Mutating a minibinder against a nucleotidyltransferase domain protein

The target is the polymerase beta nucleotidyltransferase domain-containing protein from Candidatus Uhrbacteria.

Target sequence: MELSETQKGKLEQAAKKHGLTLVLLFGSRADGGVHAESDWDVAVQMKGFDWMKYSELTWDIAEALGVPSERLDLSSVDIADPLFLKKISDTSVVLYGDSRAYQGFLLKAFHRYEDYKPFLAQEAQAVGRYVRQYAYAH

Starting binder, the first reference: MSKLERKIIREFKKLAKEKDPELRSYRLFKIGTLVLQLLEATGKINTKEAKEKAREAVRVLIEEGQEALLKAIKELMS

A model of the two together, with the target as the first chain:
């Protein structure tokens, strides 16, 4: 995805206003599975997260991208769980931020996922037991 | 149920399990933002002024307490 010069300028203004070090597009719009009704999945990395301004940030980014705000799904990589970080890292493209910040994010996502990996098998076994119990009851 | 409504319910479930006060604050503000997006999507707020007023109302509800915001959202979604 290529941003116009106007979009880049507005996004840079939003990033400076909110202290963003990364703005990432991920999910279907990042990997080419796009249609008009798809959400814009955007993740941000922030210096000193300000939760009281979360809605303002959402609207500022939507305006910068020229996207209806109700179609923007904004998330923070600073508080994302390991599986969500992996989803972002697997499909993301950089809309704003330098390559060192992005590589640091990718490394963090990789390590968080590797630490989480043992629990995936445990969760799969629990889900399998749950499904079997429901099938047995019917 | 709409996509936004499913996201709101999902975030409520995360809030119910969250013990860290800072993460609870984040989840409350994220829920508030999803509600504002739902109001936009259903046409209930559609001018810049209406959006600003709605955002401020959500902020005030969060500052008054988690219970006030949760009650308002439950009534909106019922």
């Amino acid at each position: 995805m290529e941003l116009s010069e106007t979009q880049k300028g507005k996004l840079e203004q939003a990033a400076k206003k909110h202290g963003l070090t990364l703005v990432l597009l991920f999910g279907s719009r990042a990997d080419g599975g796009v249609h008009a009704e798809s959400d814009w999945d955007v993740a941000v990395q922030m210096k000193g997260f300000d939760w009281m301004k979360y809605s303002e940030l959402t609207w500022d980014i939507a305006e910068a991208l020229g996207v209806p705000s109700e179609r923007l799904d904004l998330s923070s990589v600073d508080i994302a769980d390991p599986l969500f970080l992996k989803k972002i890292s697997d499909t993301s493209v950089v809309l704003y931020g330098d390559s060192r910040a992005y590589q640091g994010f990718l490394l963090k996502a990789f390590h968080r996922y590797e630490d989480y990996k043992p629990f995936l098998a445990q969760e799969a076994q629990a889900v399998g037991r749950y499904v079997r119990q429901y099938a047995y009851a019917h | 149920m709409s996509k936004l409504e499913r996201k709101i319910i999902r975030e409520f479930k995360k809030l119910a399990k969250e013990k860290d006060p800072e993460l609870r604050s984040y989840r409350l503000f994220k829920i508030g933002t999803l509600v504002l997006q739902l109001l936009e999507a259903t046409g209930k707020i559609n001018t810049k002024e209406a959006k600003e007023k709605a955002r401020e109302a959500v902020r005030v509800l969060i500052e008054e307490g988690q219970e006030a915001l949760l009650k308002a959202i439950k009534e909106l979604m019922s």

All structures and binding outcomes here are computed predictions, untested by experiment.

1. Q: Would I regret ordering E22M with E40Y, as far as binding goes? A: Probably; predicted binding is worse than for the reference. In binder helix 2, Glu22 only grazes target Trp51, while Glu40 hydrogen-bonds to target Trp59 and Ser69. A bulky tyrosine may disrupt those bonds, but the candidate cannot be placed reliably on the target, and neither mutation can be blamed alone.

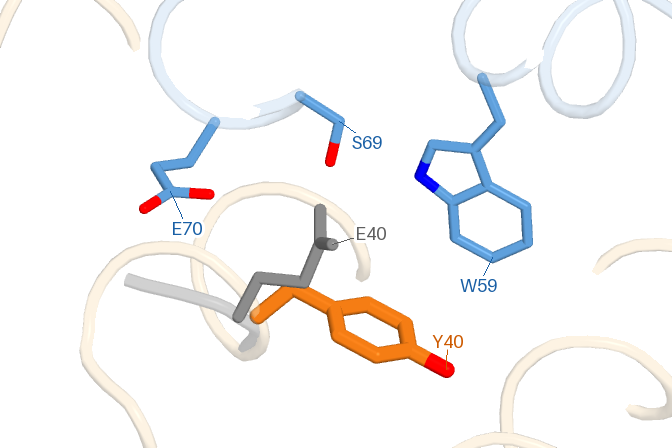
E40Y overlaid on the reference pose, with the old side chain gray, the new one orange, and target Trp59, Ser69 and Glu70 blue. The close-ups each come from a single predicted structure, whose polar contacts are dashed; the discussion ignores those that don't recur across predictions.

2. Q: True or false: Y26W with L36F changes binding very little. A: False; modelled binding deteriorates. In binder helix 2, Tyr26 nestles against target Phe49, Trp51, Tyr54 and Ile79, and binder Leu36 rests on target Trp59. Both replacements are larger and may crowd these hydrophobic patches, though the candidate's position is too uncertain to tell.

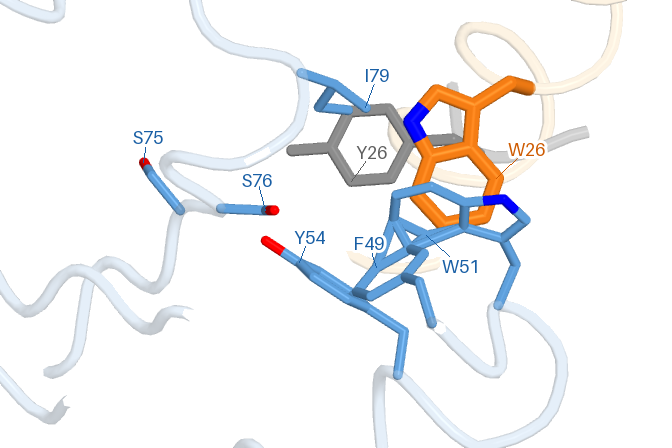
Y26W overlaid on the reference pose, among target Phe49, Trp51, Tyr54 and Ile79.

3. Q: Is it true, as my colleague thinks, that S25L binds more poorly than the reference? A: No, predicted binding is comparable. Ser25, in binder helix 2, brushes target Trp51, and leucine finds no lasting partner despite its greater hydrophobic surface. Binder Leu4 picks up contact with target Glu70, but the reference stays.

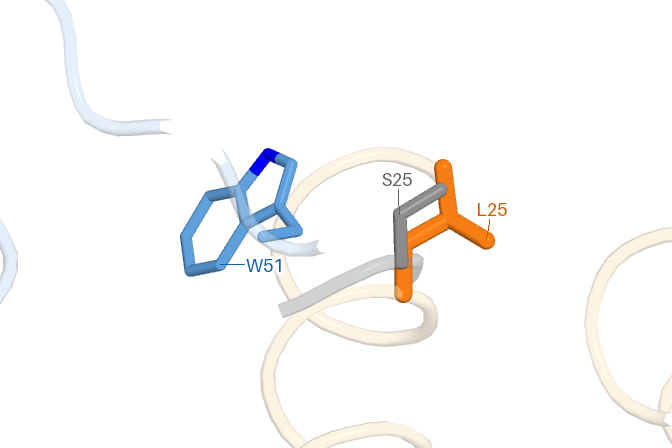
S25L beside target Trp51.

4. Q: Is F29I something I'd regret ordering? A: No, it improves predicted binding. Phe29, in binder helix 2, lies against target Trp51 and Met52, whereas isoleucine meets target Met52 and Tyr54. Contacts shift elsewhere too: binder Thr33 gains a hydrogen bond to target Ser55, while binder Glu40 loses its bond to target Trp59. The smaller, branched side chain may let the helix settle better against this aromatic surface. This candidate becomes the reference.

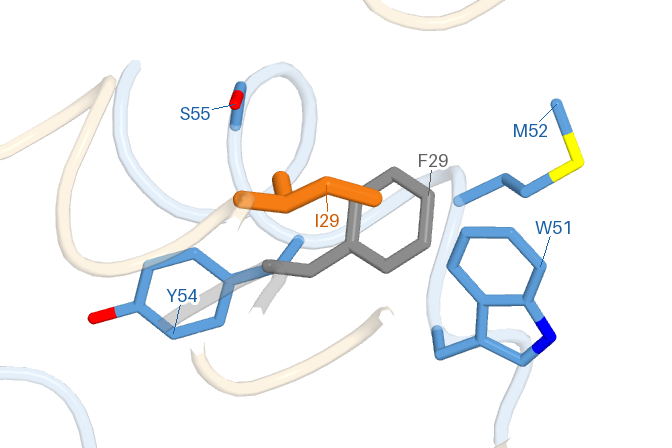
F29I with target Trp51, Met52, Tyr54 and Ser55.

5. Q: True or false: Q37K makes little difference to binding. A: False; computed binding is far worse, and no dependable bound arrangement emerges. In the reference, Gln37 of binder helix 2 hydrogen-bonds to the backbone of target Ser69 and touches target Ser69 and Glu70. A neutral amide, able to donate and accept hydrogen bonds, may fit here better than a longer, charged lysine, even with an acid nearby.

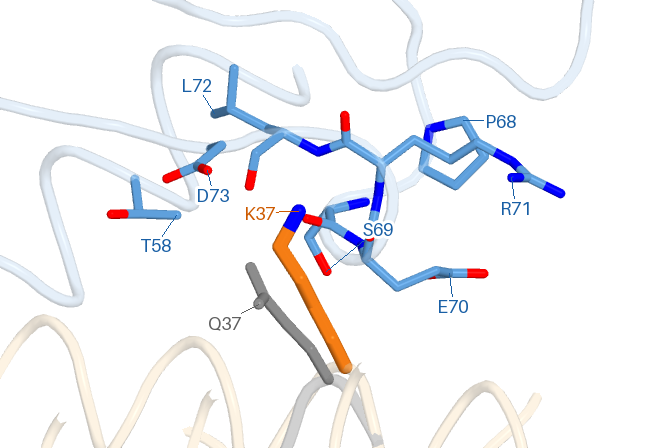
Q37K overlaid on the reference pose, near target Thr58, Ser69, Glu70 and Leu72.

6. Q: My colleague expects K3R with L69A to bind more poorly than the reference. Do you agree? A: No, it is predicted to bind far more strongly. Arg3, in binder helix 1, keeps lysine's packing and salt bridge with target Asp39. Binder position 69, in helix 4, has no persistent target contact before or after. Around target Trp59, binder Gln37 and Ala50 gain packing and binder Glu40 regains its hydrogen bond, although some other contacts lapse. This candidate alone cannot assign the credit, and both mutations enter the reference.

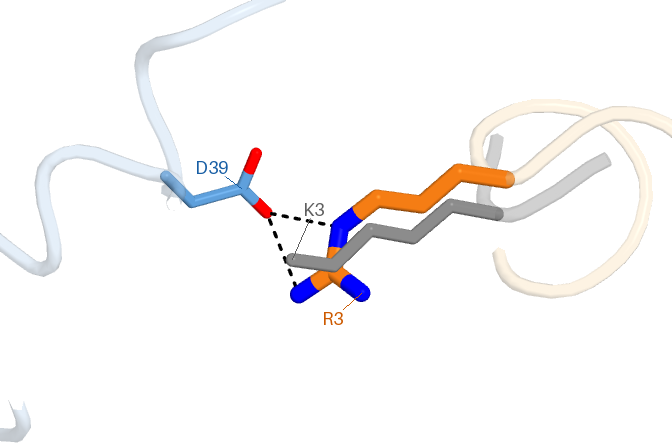
K3R beside target Asp39.

7. Q: Would I be sorry to order Q37K on this new reference? A: Probably; predicted binding gets worse. Like glutamine, binder Lys37 hydrogen-bonds to the backbone of target Ser69 and Leu72, and it adds a bond to target Thr58. However, binder Thr33 loses its packing against that threonine, and binder Lys51 loses its salt bridge to target Glu63. Lysine seems to be accommodated at the expense of other contacts.

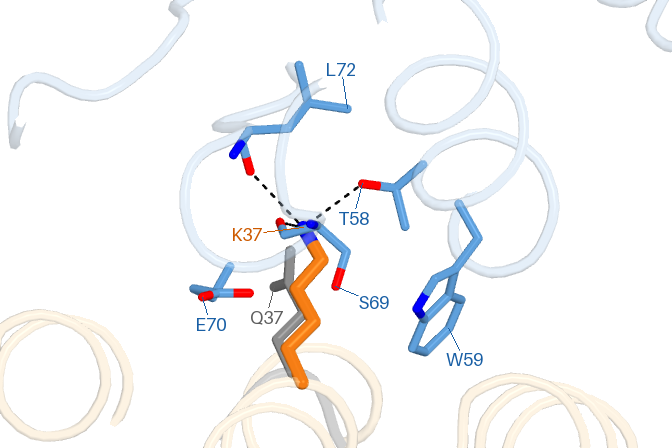
Q37K with target Thr58, Trp59, Ser69 and Leu72.

8. Q: True or false: pairing Q37K with R55K leaves binding much like the reference's. A: False; modelled binding weakens. Neither arginine nor lysine at position 55, in binder helix 3, engages the target consistently. Binder Lys37 again reaches target Thr58 as binder Thr33 loses touch with it, suggesting that the conservative second mutation leaves the same difficulty unresolved.

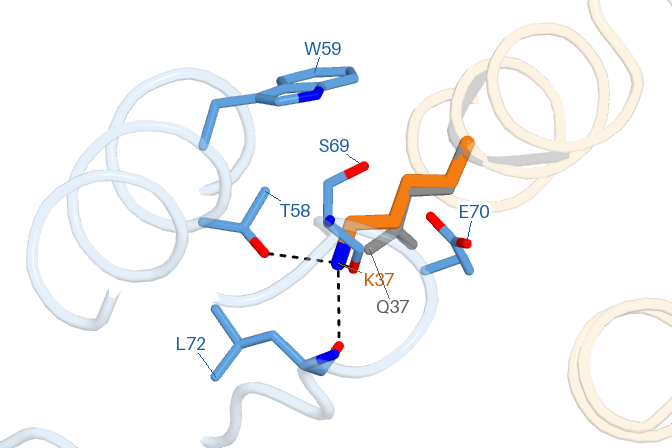
Q37K among target Thr58, Trp59, Ser69, Glu70 and Leu72.

9. Q: Does K7L bind more poorly than the reference, as my colleague suspects? A: Yes, predicted binding is far poorer. Lys7, in binder helix 1, forms salt bridges with target Asp39 and Asp73. Leucine has no charge to offer these carboxylates, which probably explains why the candidate finds no convincing position on the target.

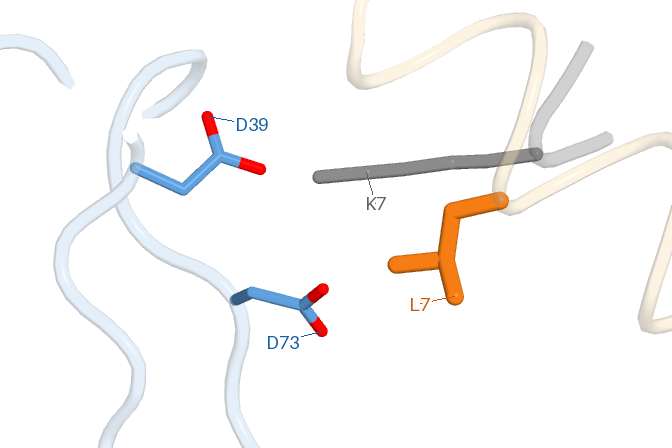
K7L overlaid on the reference pose, with target Asp39 and Asp73.

10. Q: Is E40N an order I'd come to regret? A: Probably; binding is expected to get worse. Binder Glu40 hydrogen-bonds to target Trp59 and Ser69, whereas the shorter, neutral asparagine merely leans on the tryptophan. Binder Lys7 also loses its bridge to target Asp73, and binder Gln37 its bond to the backbone of target Leu72. Glutamate's reach and carboxylate may help hold the wider interface in register.

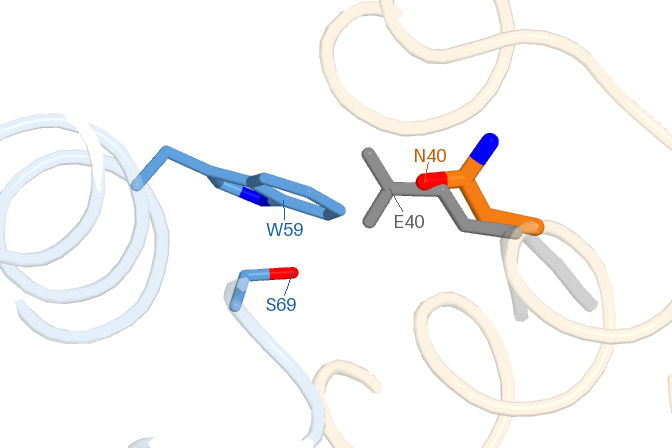
E40N with target Trp59 and Ser69.

11. Q: True or false: the reversal R3K changes binding very little. A: True, according to the prediction. Binder Lys3 keeps the salt bridge to target Asp39 without arginine's packing, so either positive residue appears to serve. This points to L69A as the likelier source of candidate 6's gain, which direct contacts do not explain. The reference keeps Arg3.

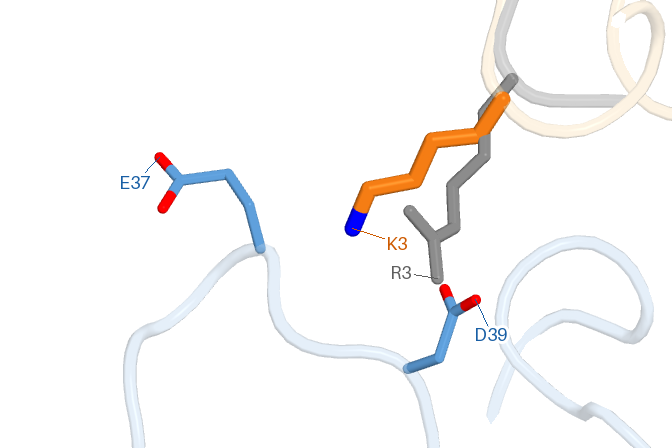
R3K with target Glu37 and Asp39.

12. Q: My colleague thinks Q37K with T42S binds more poorly than the reference. What is your opinion? A: The prediction sides with your colleague. Position 42, in binder helix 2, has no stable target partner as threonine or serine. Binder Lys37 again bonds to target Thr58, while binder Thr33 and Lys51 lose their contacts with target Thr58 and Glu63, respectively. The resemblance to candidate 7 implicates the new lysine.

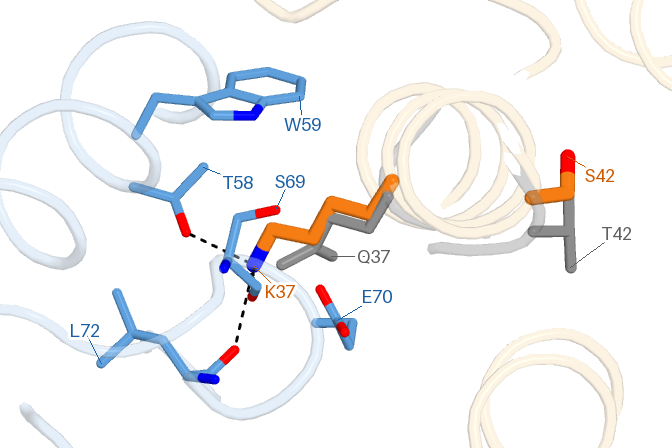
Q37K and T42S with target Thr58, Trp59, Ser69 and Leu72.

13. Q: Would I regret ordering A54S with E64D? A: Not really; predicted binding is about the same. In binder helix 3, Ala54 skims target Ser55 and Trp59, and serine settles against the tryptophan. Neither acid at binder position 64 holds a target contact. These modest changes in size appear tolerated, but they are not carried forward.

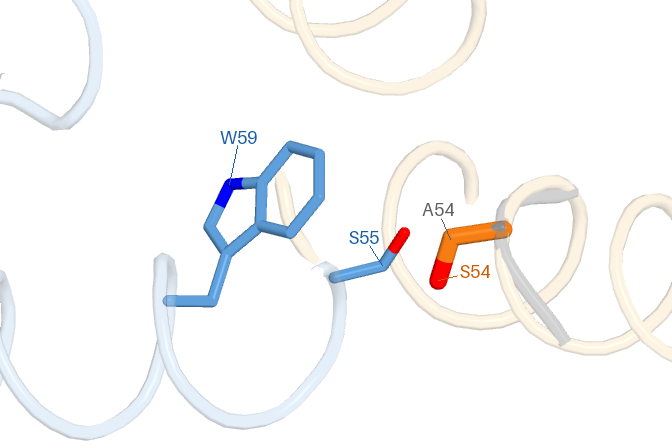
A54S with target Ser55 and Trp59.

14. Q: True or false: A54L with V58W hardly alters binding. A: False; computed binding deteriorates sharply. In binder helix 3, Leu54 presses on target Ser55 and Trp59, which alanine only skims. Binder Trp58 covers target Trp51 as well as Met52, valine's partner. Contacts rearrange farther away: binder Lys30 gains a bridge to target Asp73, while binder Leu23 leaves target Ile79. The combined bulk may push the binder into a poorer fit despite the new contacts.

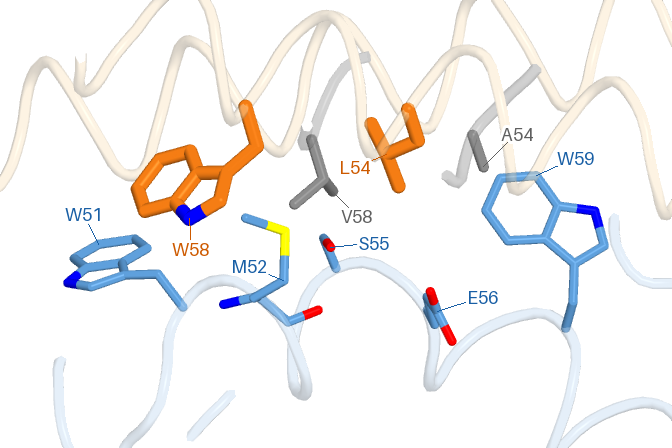
V58W and A54L with target Trp51, Met52, Ser55 and Trp59.

15. Q: Is L61H a poorer binder than the reference, as my colleague believes? A: No, modelled binding is comparable. Leucine and histidine at this position in binder helix 3 both lie against target Trp51, so a more polar ring can apparently supply the same contact. The reference is unchanged.

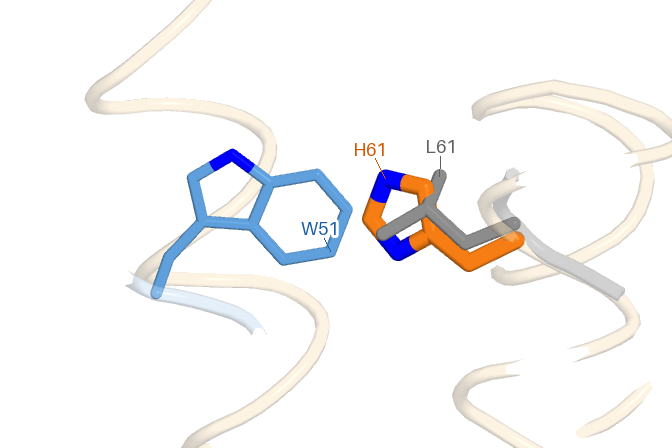
L61H beside target Trp51.

16. Q: Is Q37N with E40D something I'd regret ordering? A: Probably; predicted binding is far worse, with no trustworthy placement on the target. Binder Gln37 normally bonds to the backbone of target Ser69 and Leu72, and binder Glu40 to target Trp59 and Ser69. Each mutation keeps the functional group but shortens the side chain by a carbon, suggesting that reach matters at one or both positions.

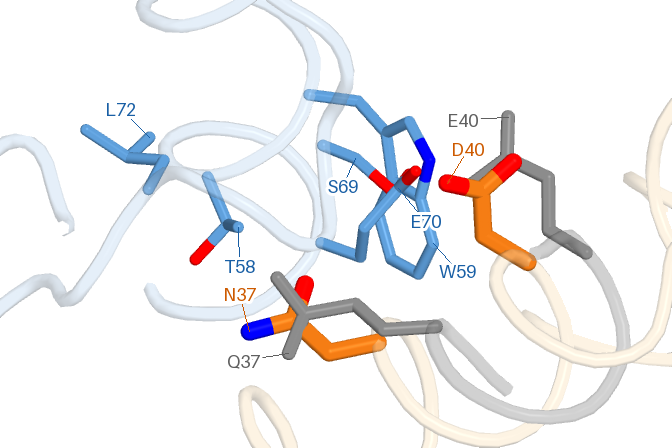
Q37N and E40D overlaid on the reference pose, with target Trp59, Ser69 and Leu72.

17. Q: True or false: compared with the reference, K7E changes binding very little. A: False; predicted binding falls steeply, and the complex has no reliable arrangement. Binder Lys7 pairs with target Asp39 and Asp73, which glutamate would be expected to repel. Since neutral leucine also fares very badly, losing the lysine is probably damaging in itself.

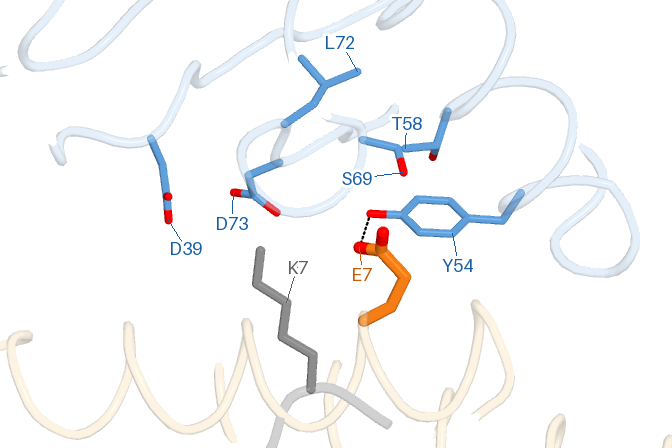
K7E with target Asp39, Tyr54, Leu72 and Asp73.

The best design is candidate 6, which carries K3R, F29I and L69A and is predicted to bind far better than the start, with a confidently modelled interface.

Final sequence: MSRLERKIIREFKKLAKEKDPELRSYRLIKIGTLVLQLLEATGKINTKEAKEKAREAVRVLIEEGQEAALKAIKELMS

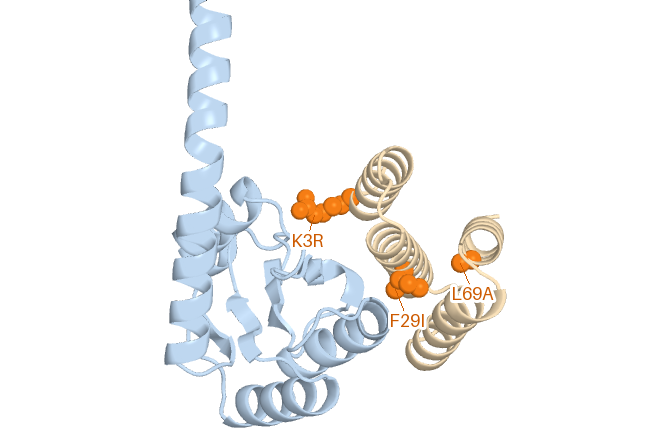
The final complex, with the target pale blue, the binder pale orange and side chains that differ from the start as orange spheres.

The predictions favor a binder that meets the target's acids with positive charge: Lys7 facing target Asp39 and Asp73, and arginine or lysine at binder position 3. They favor well-fitted hydrophobic packing, with binder Tyr26 among target Phe49, Trp51, Tyr54 and Ile79, and isoleucine over phenylalanine at binder position 29. Around target Trp59 and Ser69, binder Thr33 and Leu36 supply packing, while Gln37 and Glu40 supply polar groups long enough to hydrogen-bond. Binder Ala69 also appears helpful, presumably indirectly.

The predictions argue against removing or reversing the charge at binder position 7, placing lysine at 37, or shortening 40, alone or together with 37. They also disfavor the bulkier pairs tried at binder positions 26 and 36 and at 54 and 58, and tyrosine at 40 combined with methionine at 22.